# Editing a nanobody against a ClpS core domain protein

The target was the adaptor protein ClpS core domain-containing protein from Lentisphaerae bacterium RIFOXYA12_FULL_48_11.

Target sequence: MATISNNPAITVDISSAVKPEDMYQVILWNDDHNEAFFVVRCLMQVFNHDSPLAIKIMLEANNNGKAIAEVEGAESAKLHGEQMQSFGLTVTVEKI

Starting nanobody, numbered sequentially along the chain: QVQLVESGGGSVQAGGSLRLSCAASGYTLSIAYMAWFRQAPGKGDERVAVIKRYTGDTNYADSVKGRFTISQDNAKNTVYLQMNSLKPEDTALYYCASRDVDDEPDEYTNWGQGTQVTVSS

Predicted starting complex, target first:
């Protein structure tokens, strides 16, 4: 096995050059101001979810107060959270 | 826990029009599809129109394409069937059905009692 040694001059950069990507949850909160039909269409448009999945996310938010709409990297989660918020939905983005 | 109630049936001359309504009540959020079926005397059930509730996509039996239109009013939890250019062979008991998001294709879990449509020559 080629050794990635902890020799500071040689090997420290390989481990520092590869970072796990931080993951974020885009959380949809239950919202009595938006119709379920609209919520489902937004989930399909923003996340490319098919209709069965979007319906299940909507049902979970309705029944349990909140649902995870997606788990993705920081930039995508911020973008999609802002898109959902621009439609008037109650959405937060939280690091896992 | 879902109830479906049809209305709008009746008698009409050939070439005439009728509009059927199907009102859903109870826990309706999980309903993914609404459909109209008909059963003519001596024949099996025929699914004449389907609407995907959350997308609005529709599908029709060949026998009614161009003459019947399914539509919905989400605020009223109601689905309609506009029937134009009616023919005597459209005479049937018309009833609506609903299918939840997790149901298998062609497995409708809720059914209305039906409304009679009679088309005379």
């Amino acid at each position: 096995m080629a050794t990635i040694s902890n020799n500071p001059a040689i090997t420290v950069d390989i481990s520092s050059a590869v970072k796990p990507e931080d993951m974020y949850q885009v959380i949809l909160w239950n919202d009595d101001h938006n119709e379920a039909f609209f919520v489902v269409r937004c989930l399909m448009q923003v996340f490319n979810h098919d209709s069965p999945l979007a319906i299940k996310i909507m049902l979970e938010a309705n029944n349990n107060g909140k649902a995870i709409a997606e788990v993705e990297g920081a930039e995508s989660a911020k973008l999609h959270g802002e898109q959902m918020q621009s439609f008037g939905l109650t959405v937060t983005v939280e690091k896992i | 826990q879902v109830q479906l109630v049809e209305s709008g049936g009746g008698s009409v001359q050939a070439g005439g029009s009728l509009r059927l309504s199907c009102a859903a009540s109870g826990y309706t959020l999980s309903i993914a599809y609404m459909a109209w079926f008909r059963q003519a005397p001596g024949k099996g059930d025929e699914r004449v129109a389907v609407i995907k509730r959350y997308t609005g996509d529709t599908n029709y039996a060949d026998s009614v394409k161009g003459r019947f239109t399914i539509s919905q009013d989400n605020a009223k939890n109601t689905v309609y069937l506009q029937m134009n250019s009616l023919k005597p062979e459209d005479t049937a008991l018309y009833y609506c059905a609903s299918r939840d998001v997790d149901d298998e294709p062609d497995e409708y879990t809720n059914w209305g009692q039906g409304t009679q449509v009679t088309v005379s020559s």

All structures and binding changes here were computed by a model that judged predicted interfaces, and none was measured.

## 1. I31->V and D103->N

We begin with I31->V in the nanobody's CDR1 loop and D103->N in CDR3, which together were predicted to boost binding. Neither position touched the target steadily, before or after. Elsewhere, the binder's L29 settled against target M58, while its Y27 lost a hydrogen bond to target N63. The benefit may have been indirect, and neither edit could be credited alone. This variant became the template, the running best on which further edits were made.

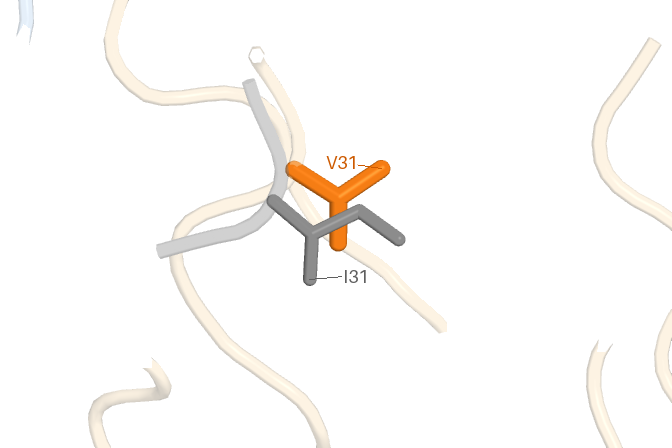
The binder's I31->V, with no target residue close enough to draw; close-ups show old side chains in gray, new ones in orange and target residues in blue. The close-ups each come from a single predicted structure, whose polar contacts are dashed; some don't hold up in repeat predictions, and the text doesn't count them.

## 2. S30->I and D102->Y

Pairing S30->I in CDR1 with D102->Y in CDR3 was predicted to weaken binding sharply. S30 had rested against target L59, and D102 had formed a salt bridge with target K56, which neutral tyrosine cannot reproduce. The model could not place the variant reliably, so its new contacts were unknown.

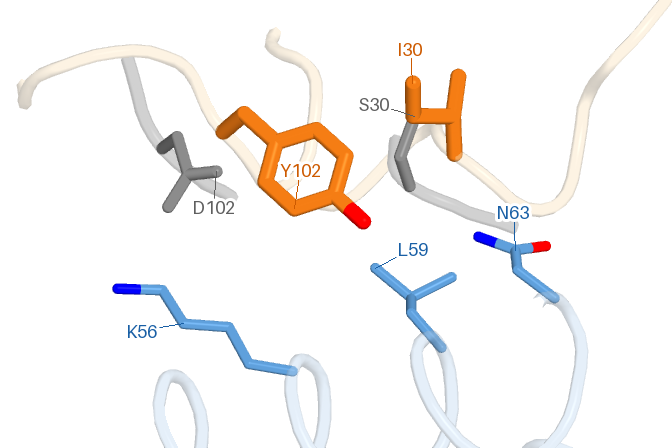
S30->I and D102->Y laid onto the earlier pose, with target K56, L59 and N63.

## 3. S30->I and Y54->W

With S30->I and the CDR2 edit Y54->W, the nanobody was far less likely to bind, by the model. Y54 had nestled among target A36, F37, V40, I55 and M58, a hydrophobic patch well suited to an aromatic ring. No dependable pose emerged. Tryptophan may have fitted poorly, though isoleucine could also have been responsible.

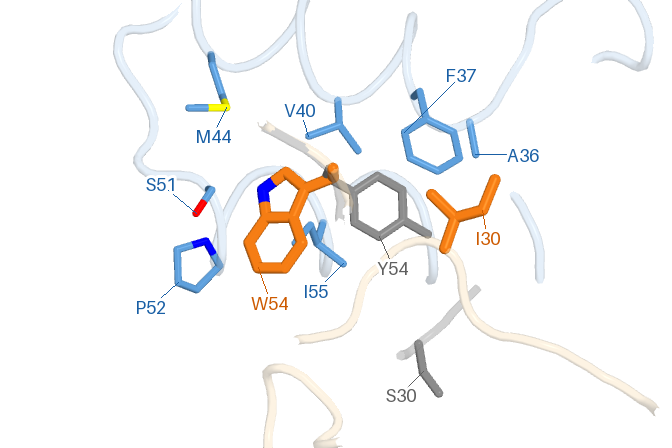
S30->I and Y54->W laid onto the earlier pose, with target residues including F37, V40 and I55.

## 4. S30->R and D102->G

Next came S30->R and D102->G, predicted to diminish binding greatly. The binding pose became uncertain. Arginine put a long, charged chain where serine had met target L59, and glycine removed the acidic partner of target K56. Either could have been costly.

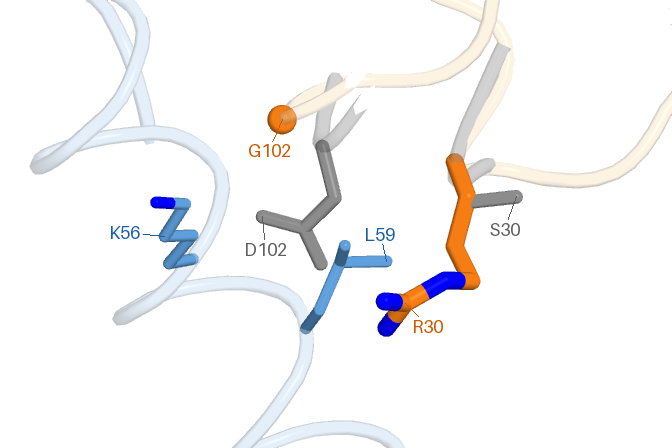
S30->R and D102->G laid onto the earlier pose, with target K56 and L59.

## 5. A32->S and Y54->R

A32->S in CDR1, together with Y54->R, was predicted to weaken binding severely. A32 had only grazed target I55, whereas Y54 covered the hydrophobic patch. Both replacements were more polar, a plausible mismatch for that surface, although no reliable complex was available to check.

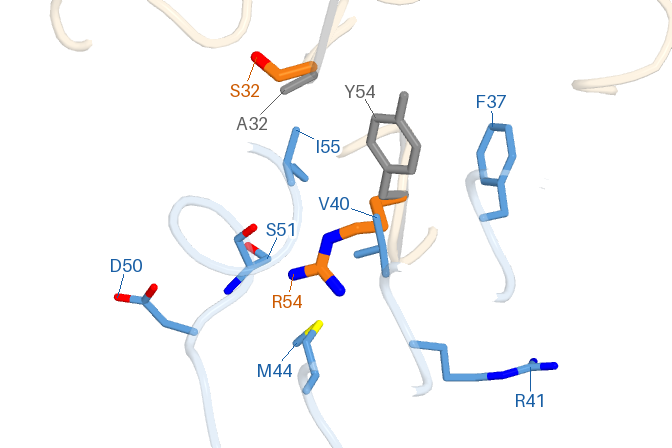
A32->S and Y54->R laid onto the earlier pose, with target residues including F37, V40 and I55.

## 6. S30->D and Y54->P

The variant carrying S30->D and Y54->P was much less likely to bind, by the model, and its position on the target was unresolved. Aspartate brought a charge to the spot beside target L59. Proline removed the ring that had covered the patch, and may also have distorted CDR2.

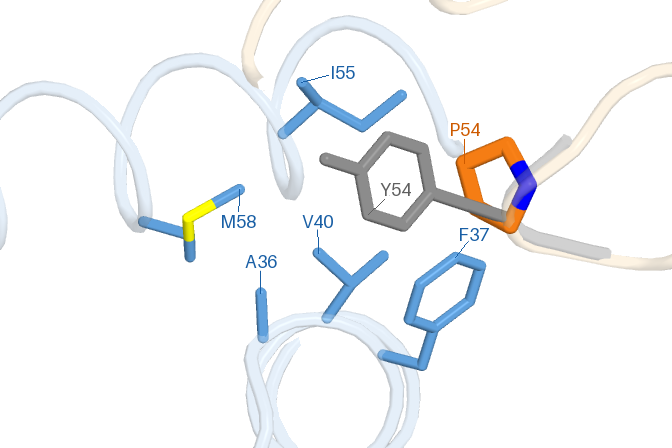
Y54->P laid onto the earlier pose, with target A36, F37, V40, I55 and M58.

## 7. K52->N

A single CDR2 edit, K52->N, was predicted to strengthen binding. Lysine had made no lasting target contact, but asparagine formed a hydrogen bond with target S51. Its short, neutral amide can both donate and accept such bonds, which probably suited this polar spot. The edit joined the template.

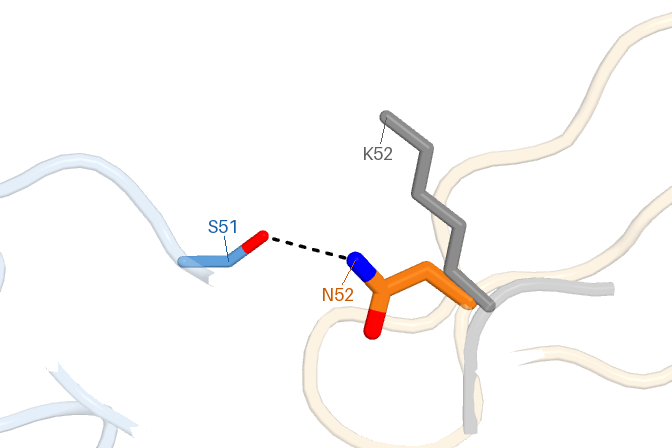
K52->N with target S51.

## 8. L29->H and Y33->E

Two CDR1 edits, L29->H and Y33->E, were predicted to diminish binding steeply, and left the pose in doubt. L29 had lain against target A36 and M58, while Y33 had brushed target S51 and P52. Polar histidine may have suited that nonpolar contact poorly, or glutamate may have failed to replace the tyrosine ring.

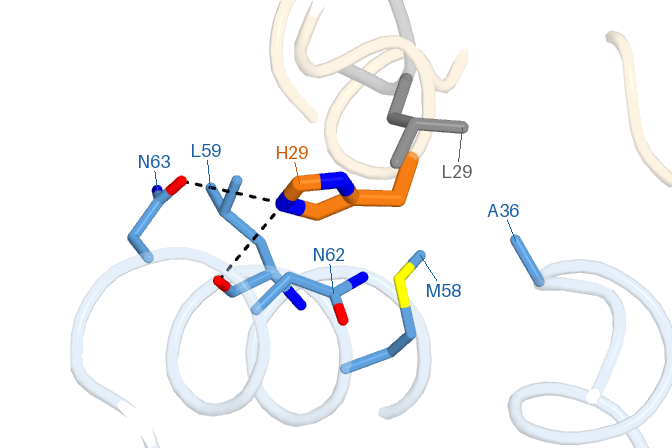
L29->H with target A36, M58, L59, N62 and N63.

## 9. L29->F

On its own, L29->F was predicted to weaken binding. Phenylalanine kept the contact with target A36 but exchanged target M58 for the polar N62. Hydrophobicity alone was apparently insufficient, and leucine's branched shape may have fitted better than a flat ring.

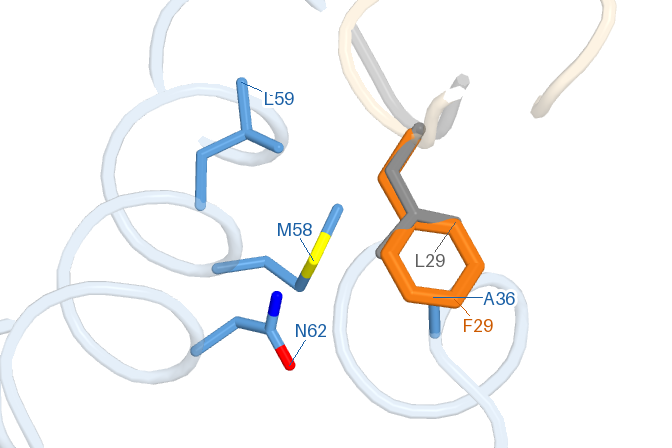
L29->F with target A36, M58, L59 and N62.

## 10. A32->F and Y54->F

Combining A32->F with Y54->F made the nanobody far less likely to bind, by the model. Phenylalanine at 54 kept the ring that had covered the patch and lost only a hydroxyl. At 32, it added considerable bulk where alanine had skimmed target I55. Crowding was plausible, but with paired edits and no trustworthy pose, the cause stayed open.

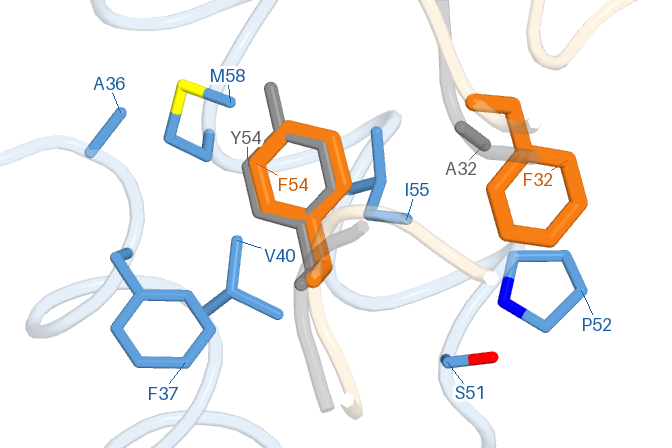
A32->F and Y54->F with target residues including F37, V40, P52 and I55.

## 11. G56->D

G56->D in CDR2 left predicted binding essentially unchanged. Glycine had made no steady contact, whereas aspartate formed a salt bridge with target R41, and the binder's Y54 gained a backbone hydrogen bond to that arginine. The cost of shedding water from charged groups may have offset these gains. The template kept glycine.

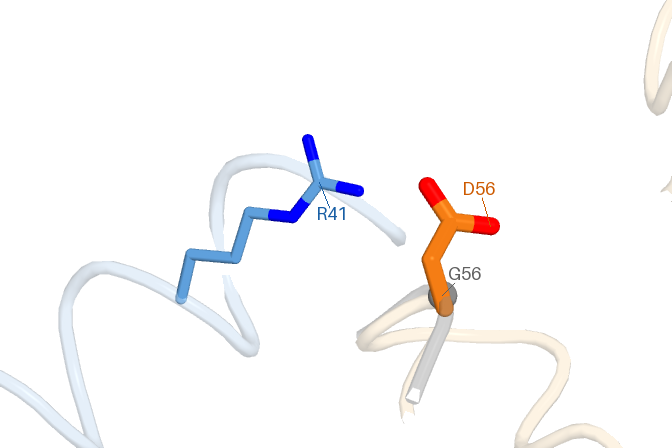
G56->D with target R41.

## 12. Y33->V and D102->R

Y33->V with D102->R was predicted to diminish binding drastically, and yielded no credible pose. Valine removed the ring that had lightly touched target S51 and P52. Arginine reversed the charge that had paired with target K56, so repulsion may have contributed.

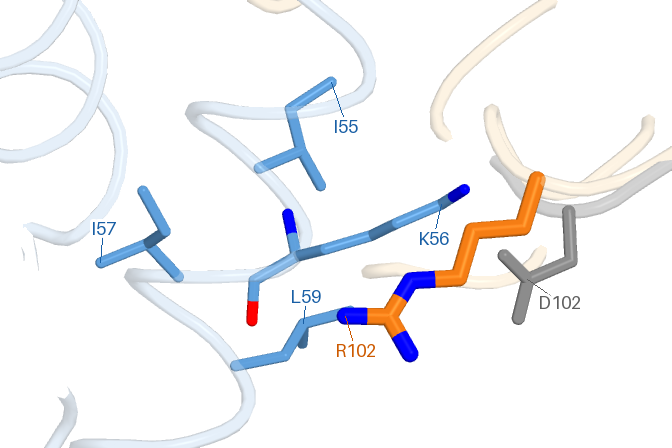
D102->R laid onto the earlier pose, with target I55, K56, I57 and L59.

## 13. S30->Y and R53->W

For S30->Y and the CDR2 edit R53->W, the prediction was much weaker binding. In this template, S30 only just reached target L59, and R53 leaned on target F37. Two large aromatic side chains may have been hard to accommodate, but the model could not settle on a complex.

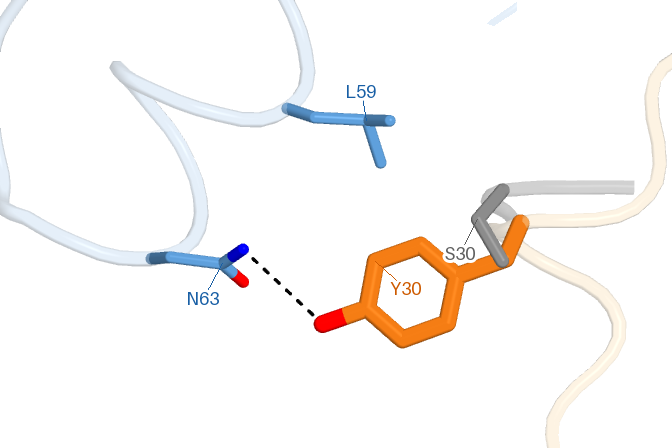
S30->Y with target L59 and N63.

## 14. A32->I and R99->Q

A32->I, accompanied by R99->Q in CDR3, was predicted to boost binding. Where alanine had grazed target I55, isoleucine fitted against target S51, P52 and I55, although the binder's Y54 lost touch with target A36. Position 99 had no steady contact in either form. Fuller nonpolar packing at 32 was an appealing explanation, but no variant separated the two edits. Both entered the template.

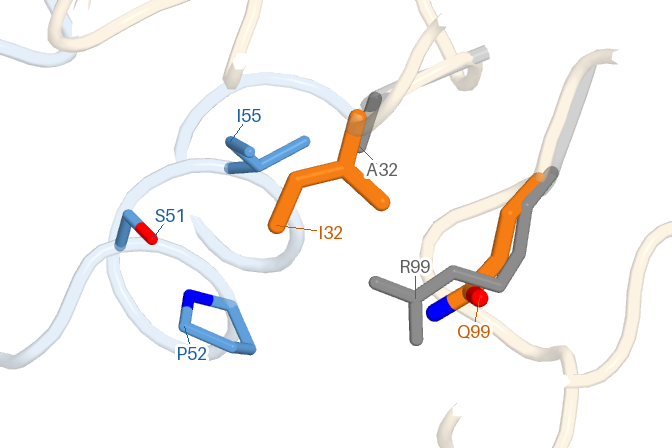
A32->I and R99->Q with target S51, P52 and I55.

## 15. N52->D

With N52->D alone, the nanobody was far less likely to bind, by the model. Aspartate retained the hydrogen bond to target S51, so the contacts did not explain the drop. Since asparagine had also outperformed lysine, this position may disfavor a charge of either sign.

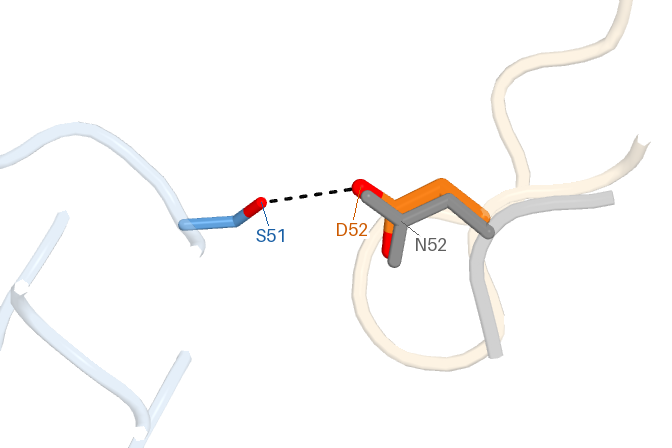
N52->D with target S51.

## 16. S30->A and G56->D

Together, S30->A and G56->D made no appreciable difference to predicted binding. Alanine brushed target L59 just as serine had. This time, aspartate at 56 found no steady partner, suggesting that its earlier salt bridge with target R41 was fragile. The template stayed as it was.

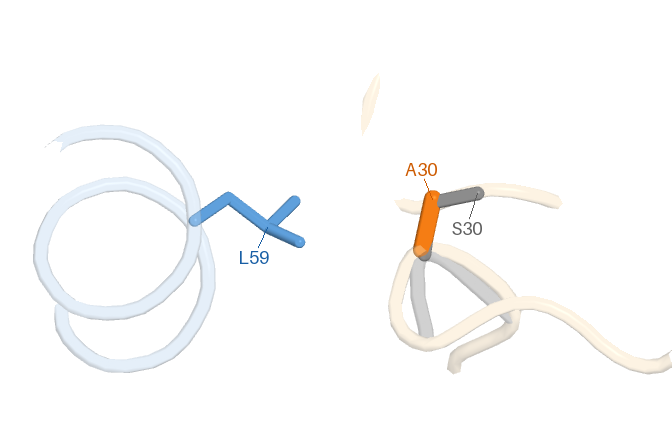
S30->A with target L59.

## What this target wants

The best design was variant 14, carrying I31->V, A32->I, K52->N, R99->Q and D103->N. Its interface was modelled with confidence, and it was predicted to bind far more strongly than the starting nanobody.

Final sequence: QVQLVESGGGSVQAGGSLRLSCAASGYTLSVIYMAWFRQAPGKGDERVAVINRYTGDTNYADSVKGRFTISQDNAKNTVYLQMNSLKPEDTALYYCASQDVDNEPDEYTNWGQGTQVTVSS

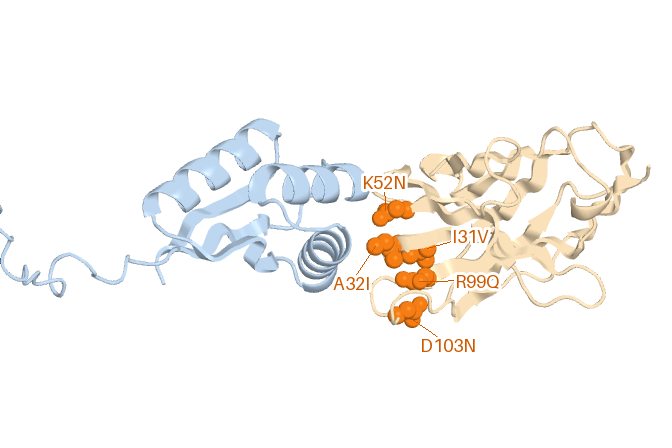
The final complex, with the target in pale blue, the binder in pale orange and side chains that differ from the start as orange spheres.

The predictions favored nonpolar packing on the target's helices. The binder's Y54 covered target F37, V40, I55 and M58, with R53 and framework N74 also meeting F37, and T55 resting on target M44. Branched hydrophobic side chains served the neighboring surface: the binder's I32 met target S51, P52 and I55, and its V101 met target P52, I55 and K56.

The clearest preferences came from single edits to the binder. Position 52 favored neutral asparagine, hydrogen-bonded to target S51, over lysine or aspartate. Position 29 favored leucine over phenylalanine, and an acid at 56 brought no net gain.

The predictions also argued against replacing the binder's Y54, Y33 or D102, the earlier partner of target K56, and against putting bulk or charge at its position 30. Those edits always came in pairs, so their individual costs remained uncertain. Overall, the model favored a tyrosine on the hydrophobic patch, compact nonpolar side chains beside it, and an uncharged partner for target S51.